Editing a minibinder against an S6 family metalloendopeptidase/adhesin

The target was an S6 family IgA-specific metalloendopeptidase/adhesin from an unclassified Pseudomonas, or possibly one domain of it.

Target sequence: MLTRRTLTFPGDRHTVTGSLLPRELFDDCRLAEQLVQQAQAQARQILDQARSEALLLGRQAEEQARAEVLEQSLALLEDLRDQHQRREAAMLEVARELVSAAVQQVLNEQPPLQRIEAVLGHLLSAQPDEPLARLHCHPERLEELATCLQHGGREGWSLQGDPRLAADALSLRTERGEFNLDWHSLVQHVLP

Starting binder sequence: SETMKQIAKYFLHASLVFYAFGKISEEELKEYMEEAAEILGISPDEVYDEMKKFADEKGIELNI

Here is the predicted structure of the unmutated complex.
Amino acid sequence: MLTRRTLTFPGDRHTVTGSLLPRELFDDCRLAEQLVQQAQAQARQILDQARSEALLLGRQAEEQARAEVLEQSLALLEDLRDQHQRREAAMLEVARELVSAAVQQVLNEQPPLQRIEAVLGHLLSAQPDEPLARLHCHPERLEELATCLQHGGREGWSLQGDPRLAADALSLRTERGEFNLDWHSLVQHVLP
Amino acid sequence: SETMKQIAKYFLHASLVFYAFGKISEEELKEYMEEAAEILGISPDEVYDEMKKFADEKGIELNI
Repeated sequence: MLTRRTLTFPGDRHTVTGSLLPRELFDDCRLAEQLVQQAQAQARQILDQARSEALLLGRQAEEQARAEVLEQSLALLEDLRDQHQRREAAMLEVARELVSAAVQQVLNEQPPLQRIEAVLGHLLSAQPDEPLARLHCHPERLEELATCLQHGGREGWSLQGDPRLAADALSLRTERGEFNLDWHSLVQHVLP
Repeated sequence: SETMKQIAKYFLHASLVFYAFGKISEEELKEYMEEAAEILGISPDEVYDEMKKFADEKGIELNI
């Protein structure tokens, strides 16, 4: 559209064309249009700056979130490693208990005569340098243990019945002291 | 794994106890020793030394 404006004034038939407008009115309209255009340009610049700042803040937040996820992931991995180590230790303890229980069960199936023979065998092995000792056992075991001592080569050891001892227990008196052993204690001693 | 090696030692020690009490044969013990050597990744002589150490600690006579 032309910049030309036609105004009709009351009582004046000589129509003023756009080129005949009062200069002050024409200049005011032109300045108003320039001010609007300048305000629109400033508004676009403010919006562009706000968009750029929002994108920067979004990138910083994303970087922060990634760093936090990495930290949390590393902490989780360390926690899982610690949990795995605790589980492995618990498995080992259960395995140890199970093996010990199995050994006890199998050994406790041993007949009474084999038990007392094992107890004697252990005492003999524990005293390799003792030539003289007094061995006490339950009277029911005298004949068997006498045979075992005779074959075991401990001719300096004497054997005497003591009815206060359990059938699976032995008491050995030496110059160094008294040593007592029974089947239960032997089994507990040899557990893995 | 380290846990499996410790478990293998427990089984080896139990096998020695069973042998000492006449529950398994010398041949069976040797089979368990060979299995332990494989799991532990050690030589047969090293397995024997481990058994001997345990036997001496417990007062068990080892004659193989």

All structures and binding outcomes here are computational predictions, and none has been measured.

The first variant carried I7Q, and its predicted affinity was lower than that of its parent, the starting design. I7, in the binder's first helix, had packed against target L92 and A95, whereas glutamine only grazed A95. A polar amide was probably a poor substitute for isoleucine on this small nonpolar patch, and the edit was dropped.

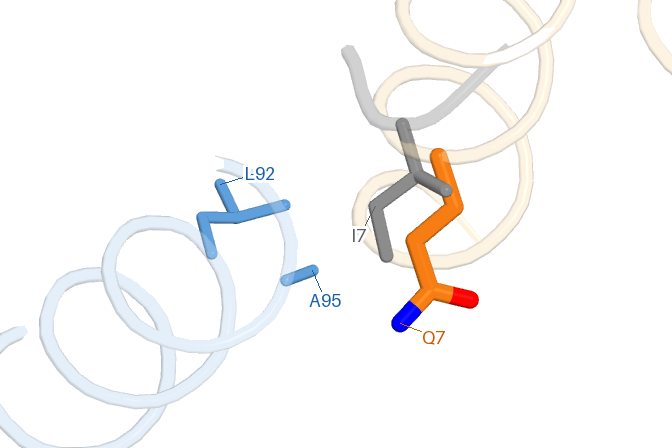
I7Q beside target L92 and A95, with the old side chain in gray, the new one in orange and target residues in blue. Here and below, any dashes link polar atoms that lie close in one sampled model; the text goes by what most predictions agree on, which may be fewer bonds.

With T3Y/K23D/F54L, computed binding went down sharply. In the parent, T3 in the first helix had brushed target E88 and L92, loop residue K23 had leaned on target V106 and Q110 and hydrogen bonded to the latter, and F54 in the third helix had rested on target P192. The variant could not be placed reliably. An aspartate near target E109 may have been repelled, but any of the edits could have contributed, and none was kept.

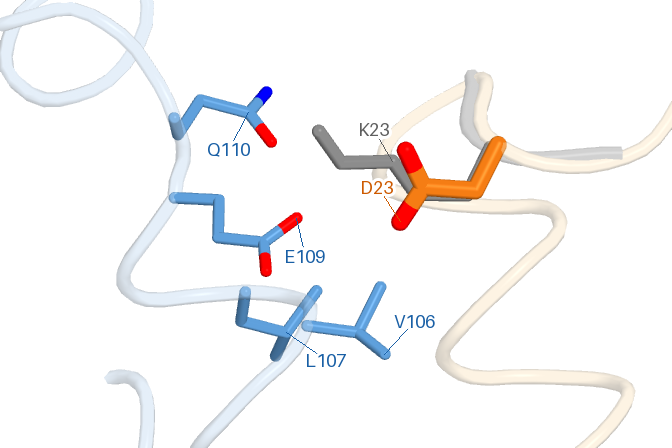
K23D near target V106, L107, E109 and Q110, with the variant superimposed on the parent's pose.

F21H was strongly disfavored by the calculation. F21, at the end of the binder's first helix, had nestled among target L107, A118, W183, L186 and V190, while its backbone hydrogen bonded to target Q110. With histidine there, no dependable binding arrangement emerged. The smaller, more polar ring was probably costly to bury in such a hydrophobic pocket, and phenylalanine stayed.

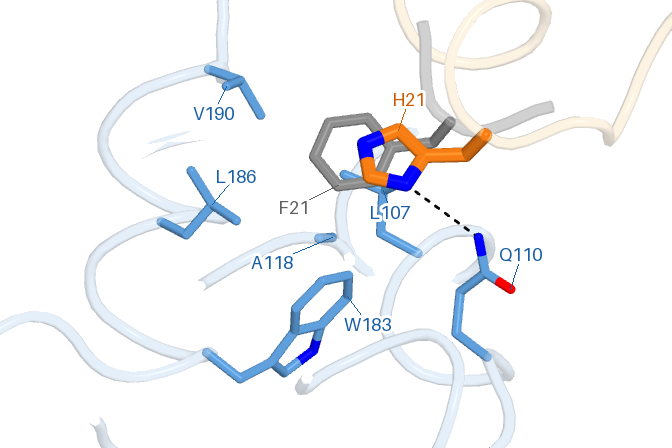
F21H among target L107, Q110, A118, W183, L186 and V190.

H13V gave a much lower predicted affinity and was discarded. H13 had reached from the binder's first helix to target P192, and the variant's position on the target was uncertain. Valine is more hydrophobic than histidine, but it is also shorter and branches close to the backbone, so it may have failed to reach the proline or sat poorly in the helix.

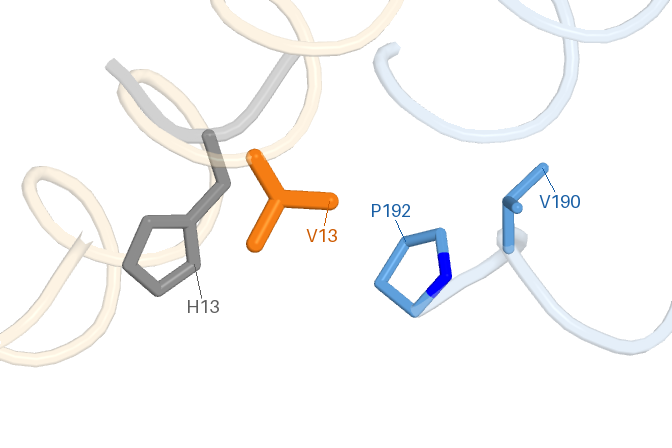
H13V next to target V190 and P192.

K23N left computed binding about the same. Asparagine in the binder's loop maintained the contact with target V106 but lost both the packing and the hydrogen bond that lysine had made with target Q110. This suggested that the bond was worth little, as is common for polar groups that can bond to water instead. The parent kept K23.

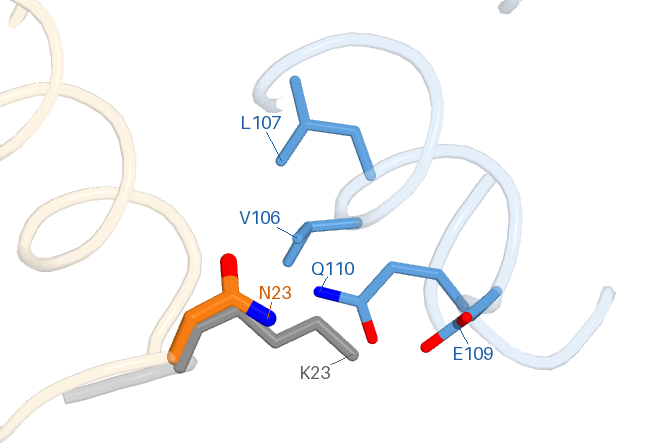
K23N alongside target V106, L107, E109 and Q110.

For H13F/V17F/K23S, predicted affinity was far lower. The parent's H13 had touched target P192, its V17 target V190, and its K23 target V106 and Q110, but the variant had no trustworthy pose and was set aside. Since position 23 had tolerated a small polar residue, crowding by the new rings on the first helix was a plausible cause, though these edits were not tested separately.

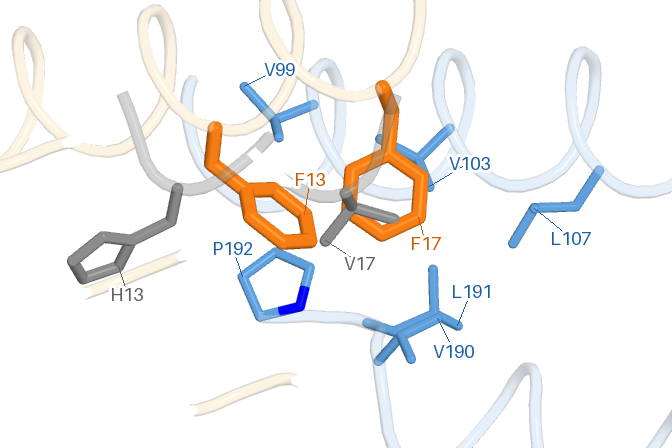
V17F and H13F with target V99, V103, L107, V190, L191 and P192.

A14W sent computed binding down. A14, in the binder's first helix, had made only glancing contact with target V99, V103 and P192, and the tryptophan variant could not be positioned with confidence. Light contact need not mean spare room: the bulky ring may have kept the helix from settling against the target. The edit was not retained.

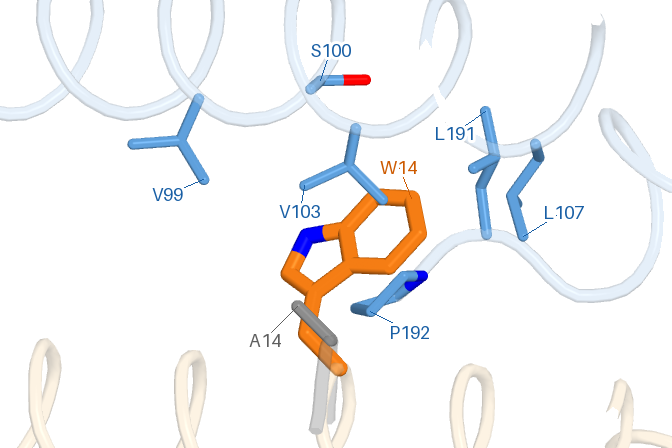
A14W facing target V99, S100, V103, L107, L191 and P192.

A14I was also disfavored by the calculation, again without a reliable pose. Isoleucine is chemically well matched to target V99, V103 and P192, and much smaller than tryptophan. Together, the two results suggested that this spot had little space for anything larger than alanine, which remained in the parent.

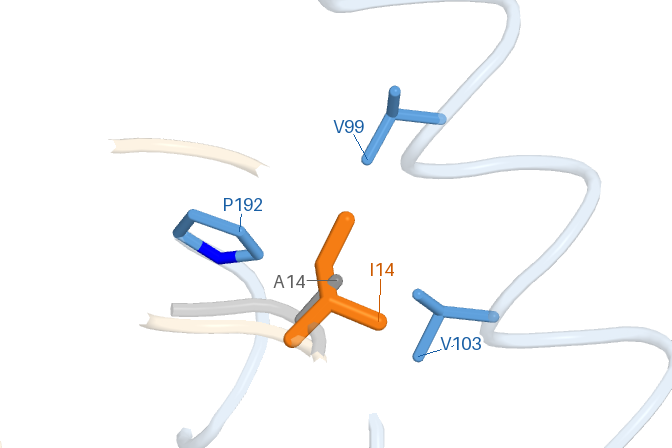
A14I facing target V99, V103 and P192.

K58T lowered predicted affinity. K58, in the binder's third helix, had hydrogen bonded through its own backbone to target H189, and through its side chain to the backbone of target H189 and L191. The variant's contacts were too uncertain to read, but threonine probably lacked the reach to replace lysine's amino group at those backbone sites. Lysine was kept.

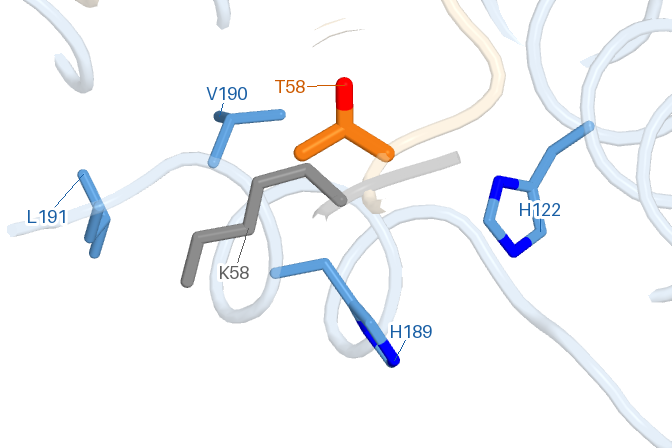
K58T near target H122, H189, V190 and L191.

With Y10H, computed binding was essentially unchanged. Y10 in the binder's first helix had lain against target R96, and histidine did the same. Either flat ring seemed able to rest along the arginine side chain, in contrast to position 21, where histidine had faced a hydrophobic pocket. The parent retained tyrosine.

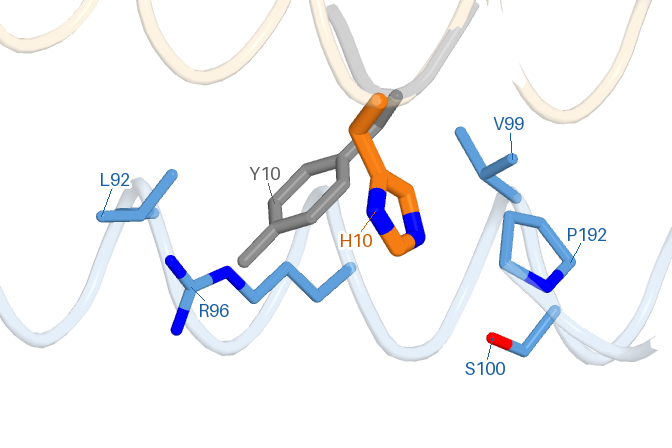
Y10H with target L92, R96, V99, S100 and P192.

I60L raised predicted affinity, and this variant became the parent. Position 60, in the loop after the binder's third helix, packed against target V190 both before and after the edit, so its contacts alone did not explain the gain. Leucine has the same size as isoleucine but branches farther from the backbone, which may have allowed a more comfortable fit.

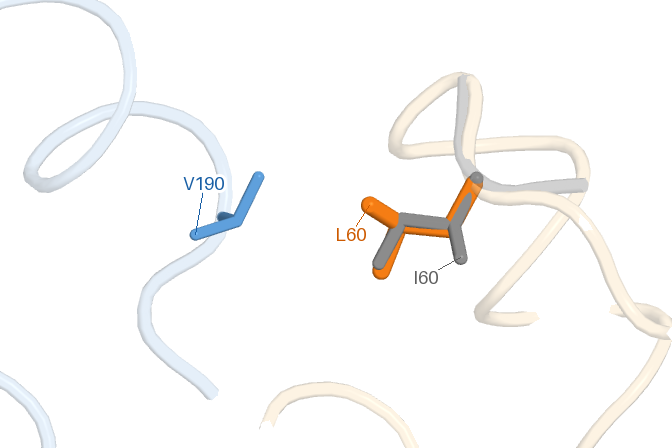
I60L beside target V190.

Y10R/F11L/K58P was heavily disfavored by the calculation and was not carried forward. In the new parent, Y10 had contacted target L92, R96 and P192, while F11 had no consistent partner. Binder K58 had packed against target H189 and V190 as well as making its hydrogen bonds. No credible pose was found for the variant. Proline cannot supply lysine's bonds and tends to disrupt helices, and arginine may have been repelled by target R96, but the effects could not be separated.

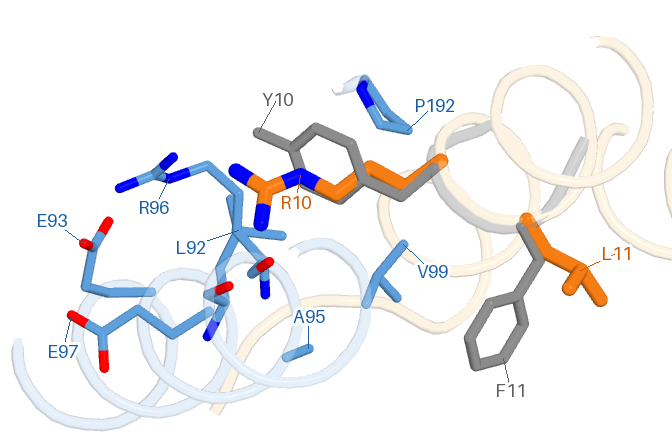
Y10R and F11L near target L92, E93, A95, R96, E97, V99 and P192, with the variant overlaid on the parent's pose.

After Y10E/F18N/F54W, computed binding fell steeply, and the parent stood. The edits replaced binder Y10 at target L92, R96 and P192, binder F18 at target V103 and V106, and binder F54 at target P192. Where the variant would sit was unclear. Asparagine at position 18, in the first helix, looked ill suited to a valine surface, although the new charge at 10 or the larger ring at 54 could also have mattered.

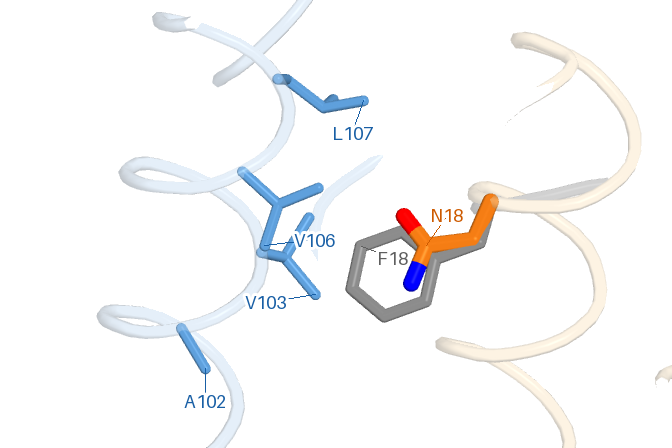
F18N near target A102, V103, V106 and L107, with the variant placed in the parent's pose.

K23V was favored by the calculation and joined I60L in the parent. Lysine had packed against target V106 and Q110, while valine touched just V106. Elsewhere, binder T3 gained a contact with target L92, and binder Y10 lost one with target P192. Asparagine had earlier kept the V106 contact without any benefit, so the advantage may have come from setting a compact, nonpolar side chain against that valine.

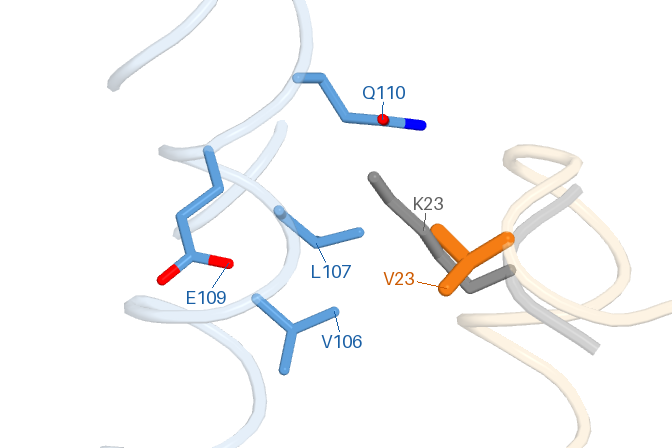
K23V alongside target V106, L107, E109 and Q110.

Y10N/F21L/E57V had much lower predicted affinity and was dropped. Binder L21 still met target L107, A118, W183 and L186, but lacked phenylalanine's contact with V190 and the backbone hydrogen bond to target Q110. Binder N10 kept target V99 and lost R96, and V57 had no lasting contact where E57 had skimmed target H189. Binder V23 also shifted from target V106 to Q110, binder I7 lost target A95, and binder G22 gained a backbone hydrogen bond to target Q114. An underfilled pocket at position 21 was one possible cause among these changes.

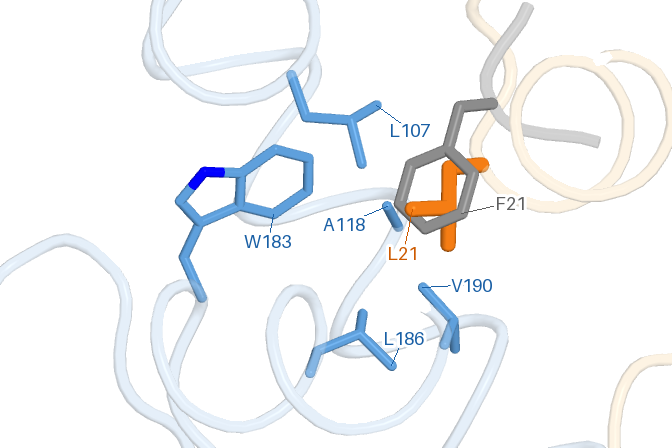
F21L among target L107, A118, W183, L186 and V190.

Computed binding went down with Y10K/F11Y/F54Q, leaving the parent in place. Binder K10 stayed against target R96 but lost V99, while binder Y11 touched V99 as phenylalanine had. Binder Q54 gave up the packing against target P192, and binder H13 gained a hydrogen bond to the backbone of target V190. Losing the ring on the proline, or bringing like charges together at R96, may have outweighed that new bond.

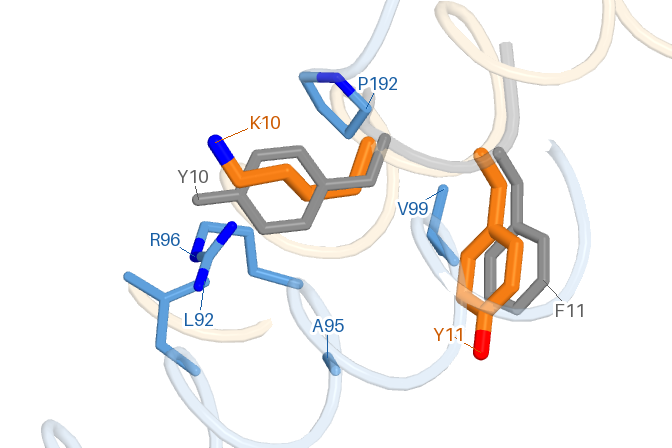
Y10K and F11Y with target L92, A95, R96, V99 and P192.

T3P/H13Q/F18L had higher predicted affinity, and all three edits passed into the parent. Binder P3 packed against target E88 and M91, where threonine had met M91 and L92. Binder Q13 reached target P192, which H13 had no longer been touching consistently. Binder L18 kept target V106 but gave up phenylalanine's contacts with V103 and L107. Meanwhile, binder I7 gained target L92 and binder V17 gained target V103, suggesting that the first helix had settled a little differently. Proline is often tolerated at the start of a helix, and glutamine has reach that valine lacked, but no single edit could be credited.

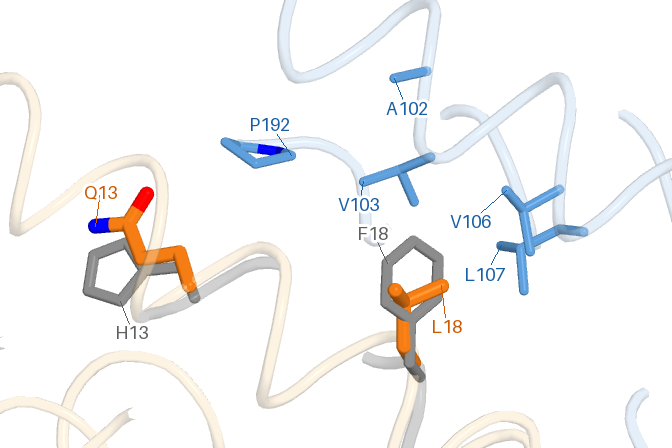
F18L and H13Q with target A102, V103, V106, L107 and P192.

V23F/F54N/K58S was strongly disfavored by the calculation and was discarded. The parent's V23 had rested on target V106 and its F54 on target P192, while its K58 had engaged target H189, V190 and L191 through packing and hydrogen bonds. The variant had no well-defined placement. Short polar residues at 54 and 58 probably loosened the third helix's hold, consistent with K58T, though the added bulk at 23 may have contributed.

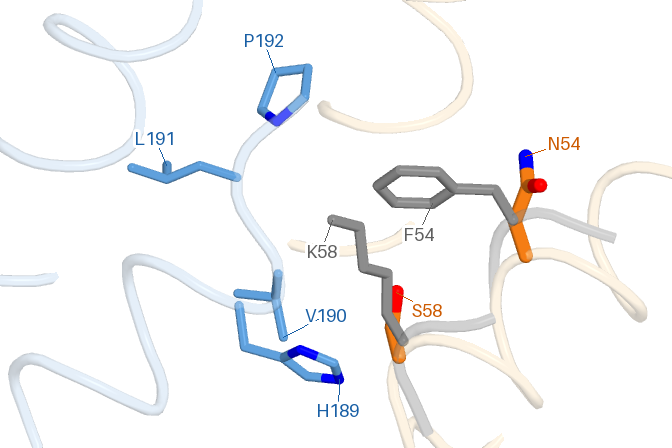
K58S and F54N beside target H189, V190, L191 and P192.

The best design overall carried T3P/H13Q/F18L/K23V/I60L. Its predicted affinity was far higher than that of the starting design, and its interface was modelled with confidence.

Final binder sequence: SEPMKQIAKYFLQASLVLYAFGVISEEELKEYMEEAAEILGISPDEVYDEMKKFADEKGLELNI

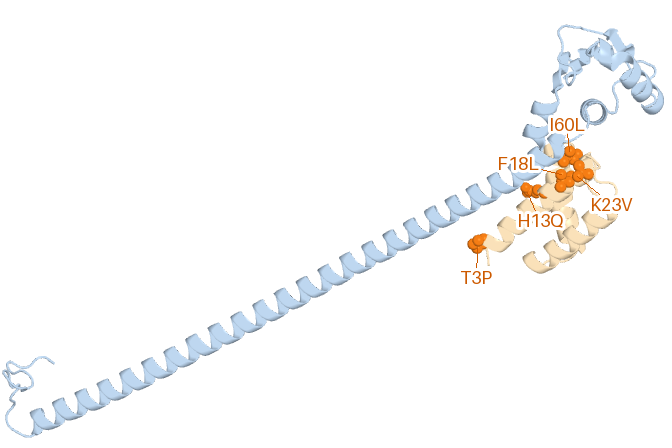
The whole final complex, with the target in pale blue, the binder in pale orange and side chains that differ from the start as orange spheres.

The predictions favored a binder that laid a largely nonpolar helix face along the target, with F21 in the pocket formed by target L107, A118, W183, L186 and V190. Around it, they favored aliphatic binder residues: I7 on target L92, V17 on target V103 and V190, and L18 and V23 on target V106. Binder position 10 accepted either tyrosine or histidine against target R96, while position 14 did best as alanine. Binder P3, Q13 and L18 were supported only as a set.

At the target's C-terminal end, the predictions favored the long side chain of binder K58 for bonding to the backbone of target H189 and L191, and leucine at binder position 60 against target V190. Binder Q13 and F54 both met target P192, and every variant that replaced F54 fared worse, though always alongside other edits. The clearest things to avoid, by these calculations, were polar replacements at binder positions 7 and 21, extra bulk at 14, and short, branched side chains at 13 and 58.